# Mutating a minibinder against a halobacterial protein

The target was a pyridoxamine 5'-phosphate oxidase N-terminal domain-containing protein from Halobacteria.

Target sequence: MSISPDAEEFIRDAKLMAHLATSIHDRPHVAPVWYTYDDGALFVLTGGKKLANIEQNPRVAISIEKNTDGDAEWMITLLGRATIHTESERINDAARKIFVKYLGSDKEAWPEYYRQSLTDEPPNTLIEIEIASATTMQF

Starting minibinder, 91 residues: MDKKKLVKILKAEAKKSKHKKLYYLFIDVVKAMIAGDEKKKEKAIKIFLKELEKLSGQDLSGIDPEDVENEMDFLNEMLNYIYLYVEAKSQ

In silico complex, binder last:
Amino acid sequence: MSISPDAEEFIRDAKLMAHLATSIHDRPHVAPVWYTYDDGALFVLTGGKKLANIEQNPRVAISIEKNTDGDAEWMITLLGRATIHTESERINDAARKIFVKYLGSDKEAWPEYYRQSLTDEPPNTLIEIEIASATTMQF
Amino acid sequence: MDKKKLVKILKAEAKKSKHKKLYYLFIDVVKAMIAGDEKKKEKAIKIFLKELEKLSGQDLSGIDPEDVENEMDFLNEMLNYIYLYVEAKSQ
Repeated sequence: MSISPDAEEFIRDAKLMAHLATSIHDRPHVAPVWYTYDDGALFVLTGGKKLANIEQNPRVAISIEKNTDGDAEWMITLLGRATIHTESERINDAARKIFVKYLGSDKEAWPEYYRQSLTDEPPNTLIEIEIASATTMQF
Repeated sequence: MDKKKLVKILKAEAKKSKHKKLYYLFIDVVKAMIAGDEKKKEKAIKIFLKELEKLSGQDLSGIDPEDVENEMDFLNEMLNYIYLYVEAKSQ
């Protein structure tokens, strides 16, 4: 797998929704998620239909797009394979990294909803998505 | 986190935010989910999404209020939208 340094930096640093595509039996599902990036993988907290689909079909796609007034500046499409992690410590470690990315490093400034989600029984599951291919368009 | 606790958290966030209307519309969504009233839930989601679109500048027309299958996933996704596109921009 080869991701350019510029694309890797964008994926790592962009505070944008990633749109996660999952499927089962030719039925697609797309939903917005927060994520972090590390060494060729994305980390997402999710549940519900996304998790159910991934349990049956680990192949996923992700789209991240930066727009200004409806004009695309960056478009990245990723194809990958998801691995499910259910261990509370791994889930909470990933949650802290995601929340630092989107909310900042000062945990006392985080909205209470996010602070309270770090528990021994986290409400979501961790999905690790190993990137198999990346397509980048810069405008 | 259960939905009743989320209502308490949202009321506290509303007190701190200049976007109080948005939080009370979101609270209406959560209360309708707690009540199990599907018609009230659909209506509350539609009203909430319209206000969220206005404040966030994001196109949310792809979200179908009738097709919310996992309520907690939906609530988490909307909280992420609020913080990323409404609260962070306001500061």

All structures were computer models, and every effect on binding was predicted from them rather than measured.

The target site combined a largely nonpolar surface (Leu16, Met17, Pro32, Trp34 and Tyr102), a ring-rich stretch (Pro111, Tyr113 and Tyr114) and a positively charged edge where Gly47 and Gly48 led into Lys49 and Lys50. The binder laid helix 4 across these regions. The preceding loop approached the charged edge, while its N terminus and helix 1 met target Tyr113 and Gln116.

## Trial 1: E69I

The E69I variant was predicted to bind about as tightly as the starting design. Glu69, in the binder's loop, had rested against target Lys49. Isoleucine made no lasting contact, and binder Asp73 lost its packing against target Gly47. These contacts apparently contributed little, and the mutation was not kept.

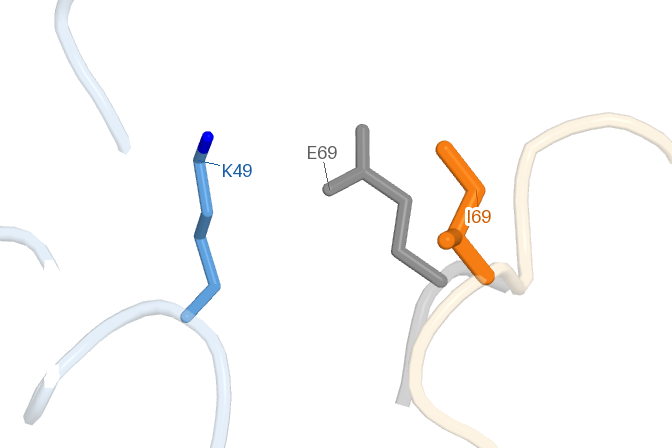
E69I beside target Lys49, with the old side chain gray, the new one orange and target residues blue. Throughout, dashed lines are the polar contacts of just the one model drawn; the discussion ignores those that don't recur across predictions.

## Trial 2: Y83F

The Y83F mutant looked neutral in the predictions. On binder helix 4, Tyr83 had touched target Leu103 and Pro111; phenylalanine met Pro111 and Tyr114, and binder Asp73 again lost contact with target Gly47. The hydroxyl seemed dispensable, but the starting design remained the running best.

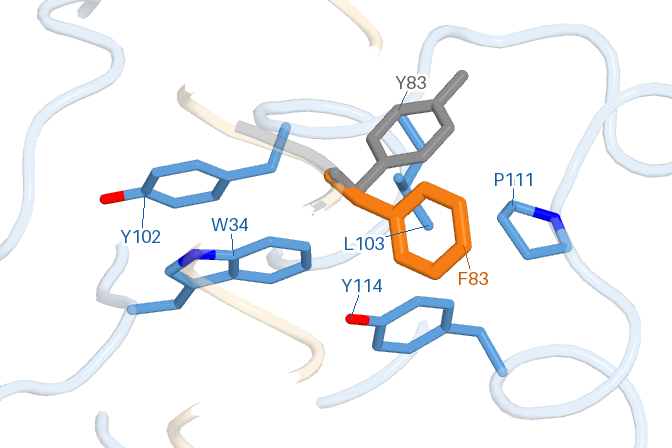
Y83F among target Leu103, Pro111 and Tyr114.

## Trial 3: N76W

For N76W, the computed verdict was essentially unchanged binding. Asn76 on binder helix 4 had hydrogen-bonded to target Tyr113, whereas tryptophan lay against Tyr114, Ser117 and Pro123. Binder Glu77 also lost its packing on target Pro32. The new surface contact may have merely offset the losses, and asparagine stayed.

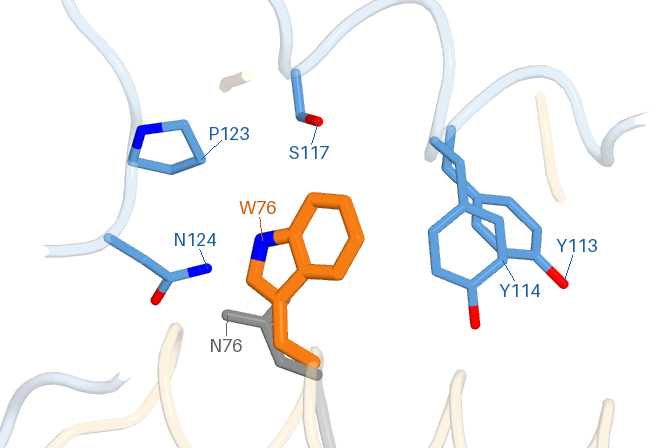
N76W with target Tyr113, Tyr114, Ser117 and Pro123.

## Trial 4: L84Y

The L84Y variant was expected to bind far more weakly than the running best. Leu84 on binder helix 4 had nestled among target Lys15, Leu16, Met17 and Tyr102. The variant could not be placed reliably, so a poor fit for the larger, more polar ring was only an inference.

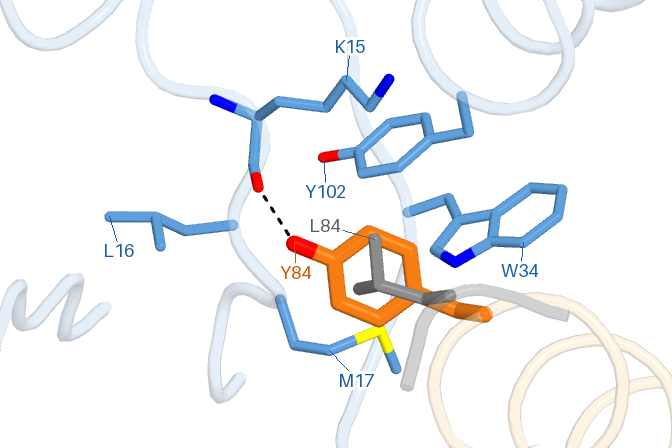
L84Y among target Lys15, Leu16, Met17 and Tyr102.

## Trial 5: E77Y and L84Q

The variant with E77Y and L84Q was predicted to bind much less tightly, and it had no dependable pose. On helix 4, it removed binder Glu77's salt bridge to target Lys50 and put a polar amide where leucine had met target Leu16 and Met17. Either change could have been responsible.

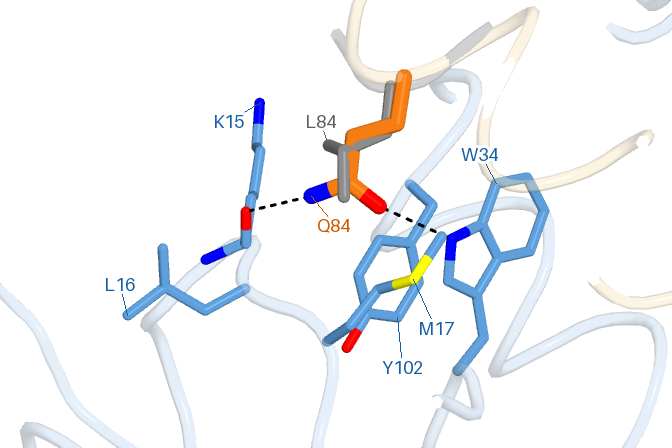
L84Q with target Leu16, Met17, Trp34 and Tyr102.

## Trial 6: E77Q

The E77Q mutant looked like an improvement in the models and became the running best. Binder Glu77 had packed against target Pro32 and paired with Lys50; glutamine only grazed them, while binder Asn76 gained packing against target Tyr113. Burying a carboxylate means stripping away tightly held water, so a neutral amide near Pro32 may have saved more than the salt bridge had supplied.

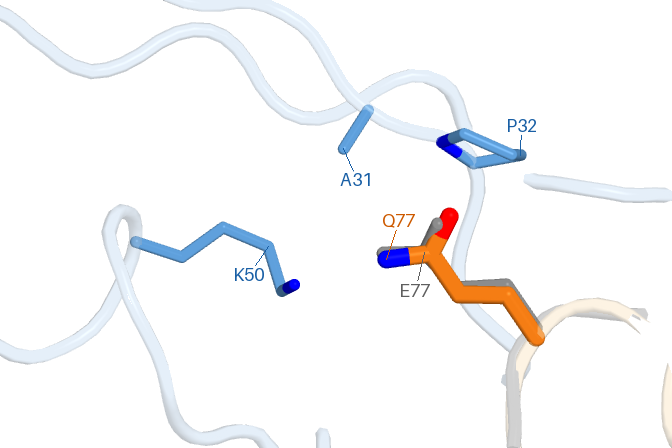
E77Q near target Ala31, Pro32 and Lys50.

## Trial 7: N80W

For N80W, the prediction was much poorer binding. Asn80 on binder helix 4 had leaned on target Trp34 and hydrogen-bonded to Tyr114 through both backbone and side chain. No trustworthy pose emerged for the variant, whose bulky indole probably could not reproduce the small amide's bonding geometry.

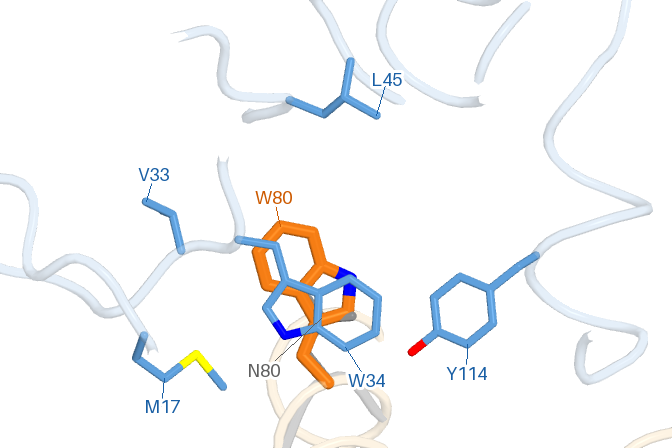
N80W laid onto the earlier design's pose, with target Met17, Trp34 and Tyr114.

## Trial 8: N80L

The N80L variant was expected to show far weaker binding than the running best, and its placement was uncertain. Leucine is close to asparagine in size, but its side chain could offer target Tyr114 no hydrogen bond. This suggested that polarity mattered here as well as space.

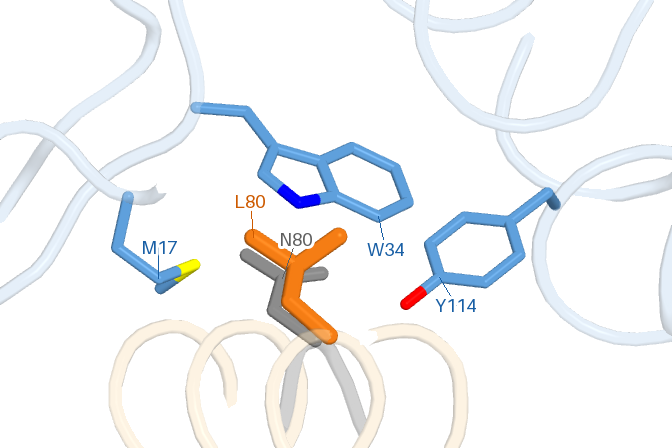
N80L with target Met17, Trp34 and Tyr114.

## Trial 9: N76L and L84W

The variant with N76L and L84W was predicted to bind far less tightly and gave no reliable complex. It removed the binder amide that bonded to target Tyr113 and enlarged the residue facing target Met17, Trp34 and Tyr102. Crowding at position 84 would agree with L84Y, although the mutations were not separated.

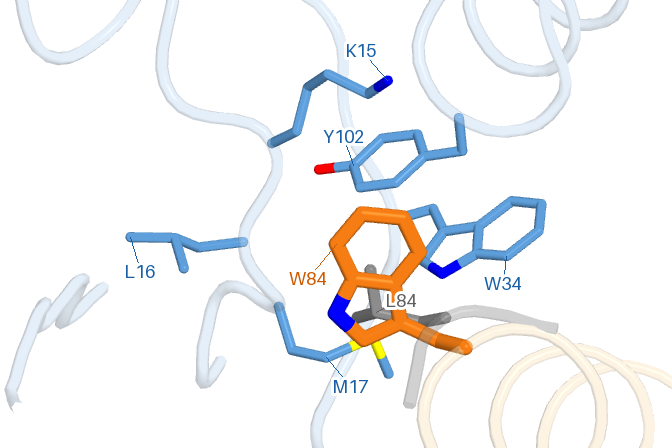
L84W among target Leu16, Met17, Trp34 and Tyr102.

## Trial 10: L79E

In the models, L79E looked like a large step backward. Leu79 on binder helix 4 had covered target Tyr113 while its backbone hydrogen-bonded to Tyr114. The variant's pose was unresolved, but a charged carboxylate was plausibly a poor substitute for hydrocarbon against an aromatic ring.

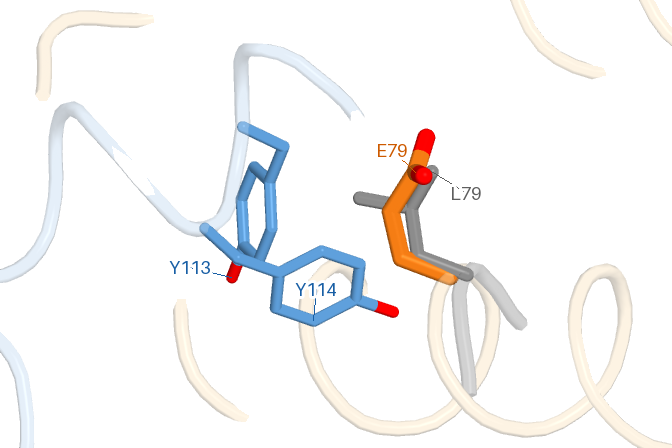
L79E beside target Tyr113 and Tyr114.

## Trial 11: N80A

The computed result for N80A was much poorer binding, with no convincing pose. Alanine was unlikely to crowd anything, yet it lacked the amide that had met target Trp34 and Tyr114. With small, medium and large replacements all disfavored, the likeliest common cause was the loss of asparagine's specific polar fit.

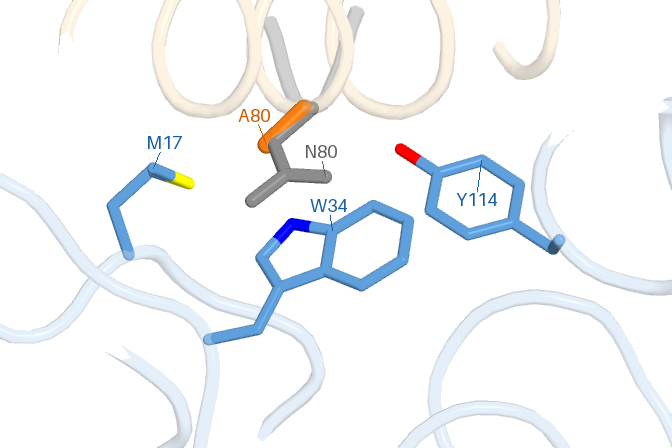
N80A with target Met17, Trp34 and Tyr114.

## Trial 12: E13P and D73A

The variant with E13P and D73A was expected to bind far more weakly and could not be positioned with confidence. Binder Glu13 had only brushed target Pro111 and Glu112, but proline could have disrupted helix 1. On helix 4, alanine removed Asp73's salt bridge to target Lys50. The two explanations could not be told apart.

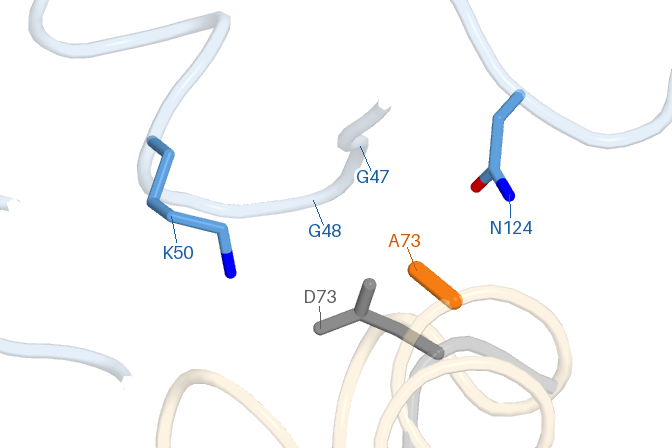
D73A near target Gly47, Gly48 and Lys50.

## Trial 13: E69D

The E69D variant was predicted to bind more tightly and was carried forward with E77Q. In the running best, binder Glu69 had made only glancing contact with target Lys49. Aspartate packed against that lysine and hydrogen-bonded to its backbone. Shortening the side chain by one methylene apparently placed the same charge more usefully.

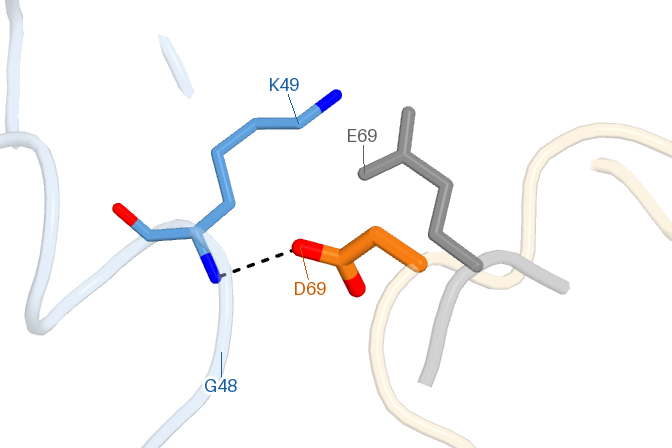
E69D beside target Gly48 and Lys49.

## Trial 14: N76M and N80L

The mutant combining N76M and N80L looked much worse in the predictions and had no well-defined pose. It lacked the binder amides that had bonded to target Tyr113 and Tyr114. N80L alone had been strongly disfavored earlier, so little could be learned about methionine at position 76.

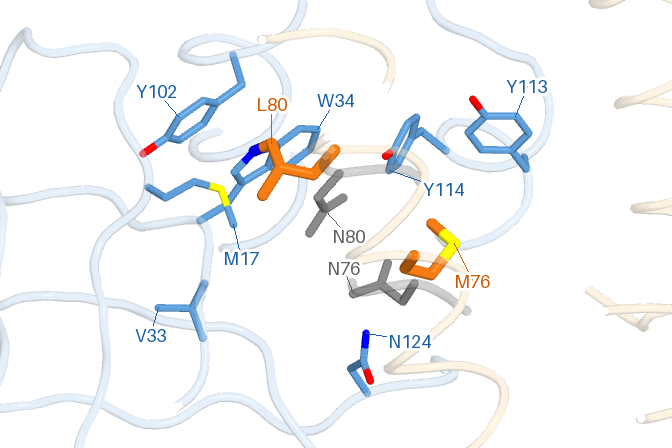
N76M and N80L with target Trp34, Tyr113 and Tyr114.

## Trial 15: D73K and Y83S

For D73K with Y83S, the computed verdict was much poorer binding, without a credible pose. Binder Asp73 had bonded to the backbone of target Gly47 and paired with Lys50, while binder Tyr83 had lain against target Pro111 and Tyr114. Charge repulsion, loss of the ring, or both could have explained the result.

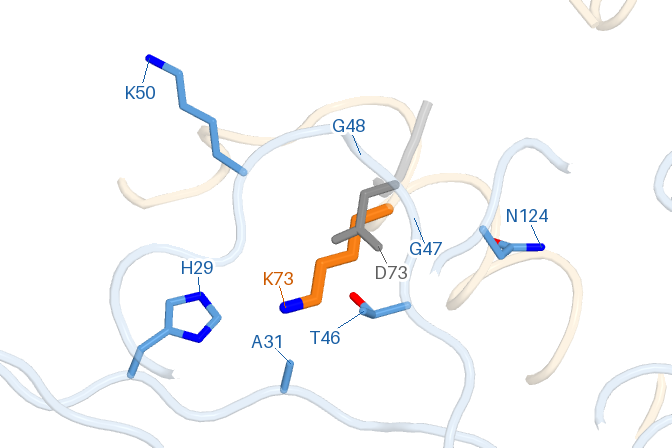
D73K near target Thr46, Gly47 and Lys50.

## Trial 16: Y83F and A88P

The variant with Y83F and A88P was expected to show stronger binding, and both mutations joined the running best. Like tyrosine, binder Phe83 touched target Pro111 and Tyr114. Position 88, late in helix 4, had no stable target contact before or after, and binder Asp67 lost a salt bridge to target Lys49.

The contacts did not explain the gain. Y83F had been neutral in the starting design, but the background had since changed and A88P was never tried alone, so the credit belonged to the pair.

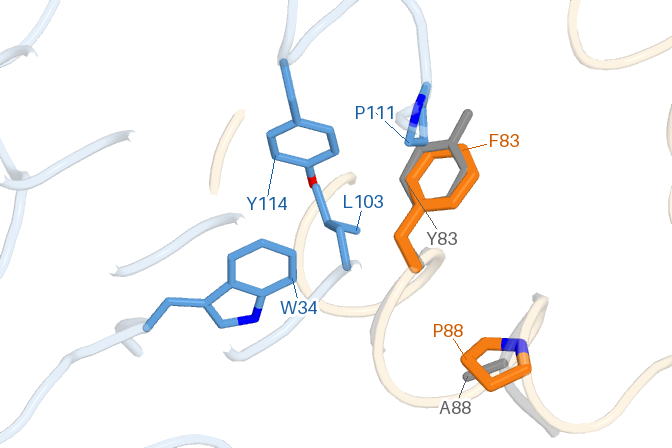
Y83F and A88P with target Leu103, Pro111 and Tyr114.

## Trial 17: M1L and D69Y

The variant with M1L and D69Y was predicted to bind less tightly. At the binder's N terminus, leucine kept methionine's contacts with target Tyr113 and Gln116. Binder Tyr69, however, lost aspartate's packing and hydrogen bond with target Lys49. That loss offered a plausible cause, though neither mutation was isolated.

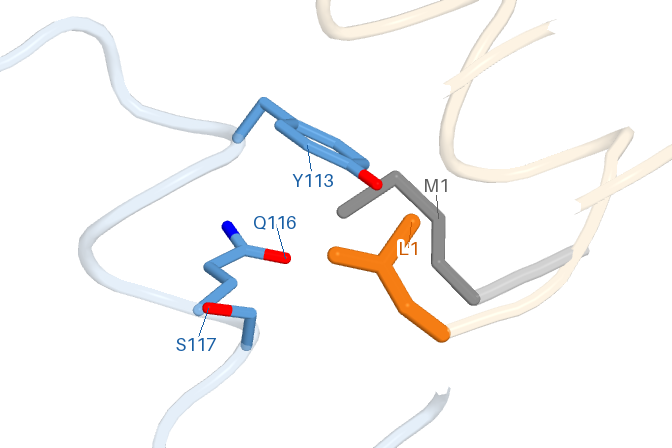
M1L beside target Tyr113, Gln116 and Ser117.

## Trial 18: L79Q

The L79Q mutant looked like a major setback in the models. Glutamine preserved the packing against target Tyr113 and the main-chain bond to Tyr114, but binder Asp69 lost its hydrogen bond to target Lys49. Together with L79E, this suggested that touching Tyr113 was not enough and that the side chain needed to be nonpolar.

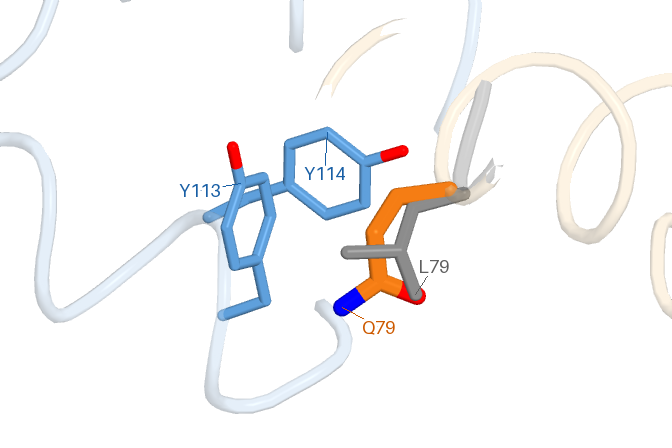
L79Q beside target Tyr113 and Tyr114.

## Trial 19: D73L

For D73L, the prediction was poorer binding. Binder Asp73 had formed a salt bridge with target Lys50, whereas leucine merely skimmed Thr46, Gly47, Lys50 and Asn124. A preference for negative charge here would also fit the paired trials containing D73A and D73K.

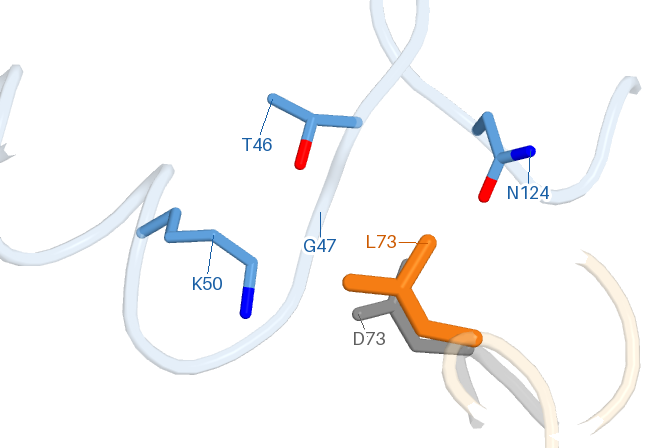
D73L among target Thr46, Gly47, Lys50 and Asn124.

## E69D, E77Q, Y83F and A88P together

The best design overall came from trial 16 and carried these four mutations. It was predicted to bind far better than the starting design, with a confidently modelled interface.

Final sequence: MDKKKLVKILKAEAKKSKHKKLYYLFIDVVKAMIAGDEKKKEKAIKIFLKELEKLSGQDLSGIDPEDVDNEMDFLNQMLNYIFLYVEPKSQ

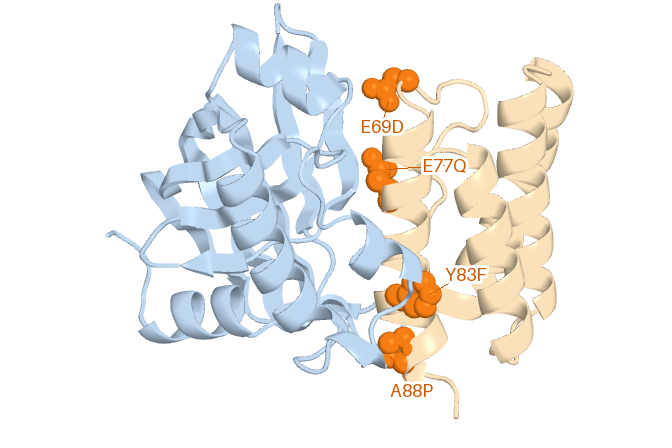
The final complex, with the target pale blue, the binder pale orange and the side chains changed by E69D, E77Q, Y83F and A88P as orange spheres.

The predictions favored a binder anchored by helix 4: nonpolar Leu79 against target Tyr113, the small amide of Asn80 at target Trp34 and Tyr114, and aliphatic Leu84 beside target Leu16, Met17 and Tyr102. Either tested ring served at position 83, and position 76 tolerated tryptophan. Binder Tyr81 and Tyr85 also contacted target Met17 but were never varied.

Near the target's lysines, the models favored aspartate at binder positions 69 and 73 but neutral glutamine at 77, so the placement of charge seemed to matter more than its amount. Pro88 was favored in company with Phe83, for reasons the contacts did not reveal. The predictions argued against replacing Asn80, making position 79 polar, putting a large ring at 84 or removing the acid at 73.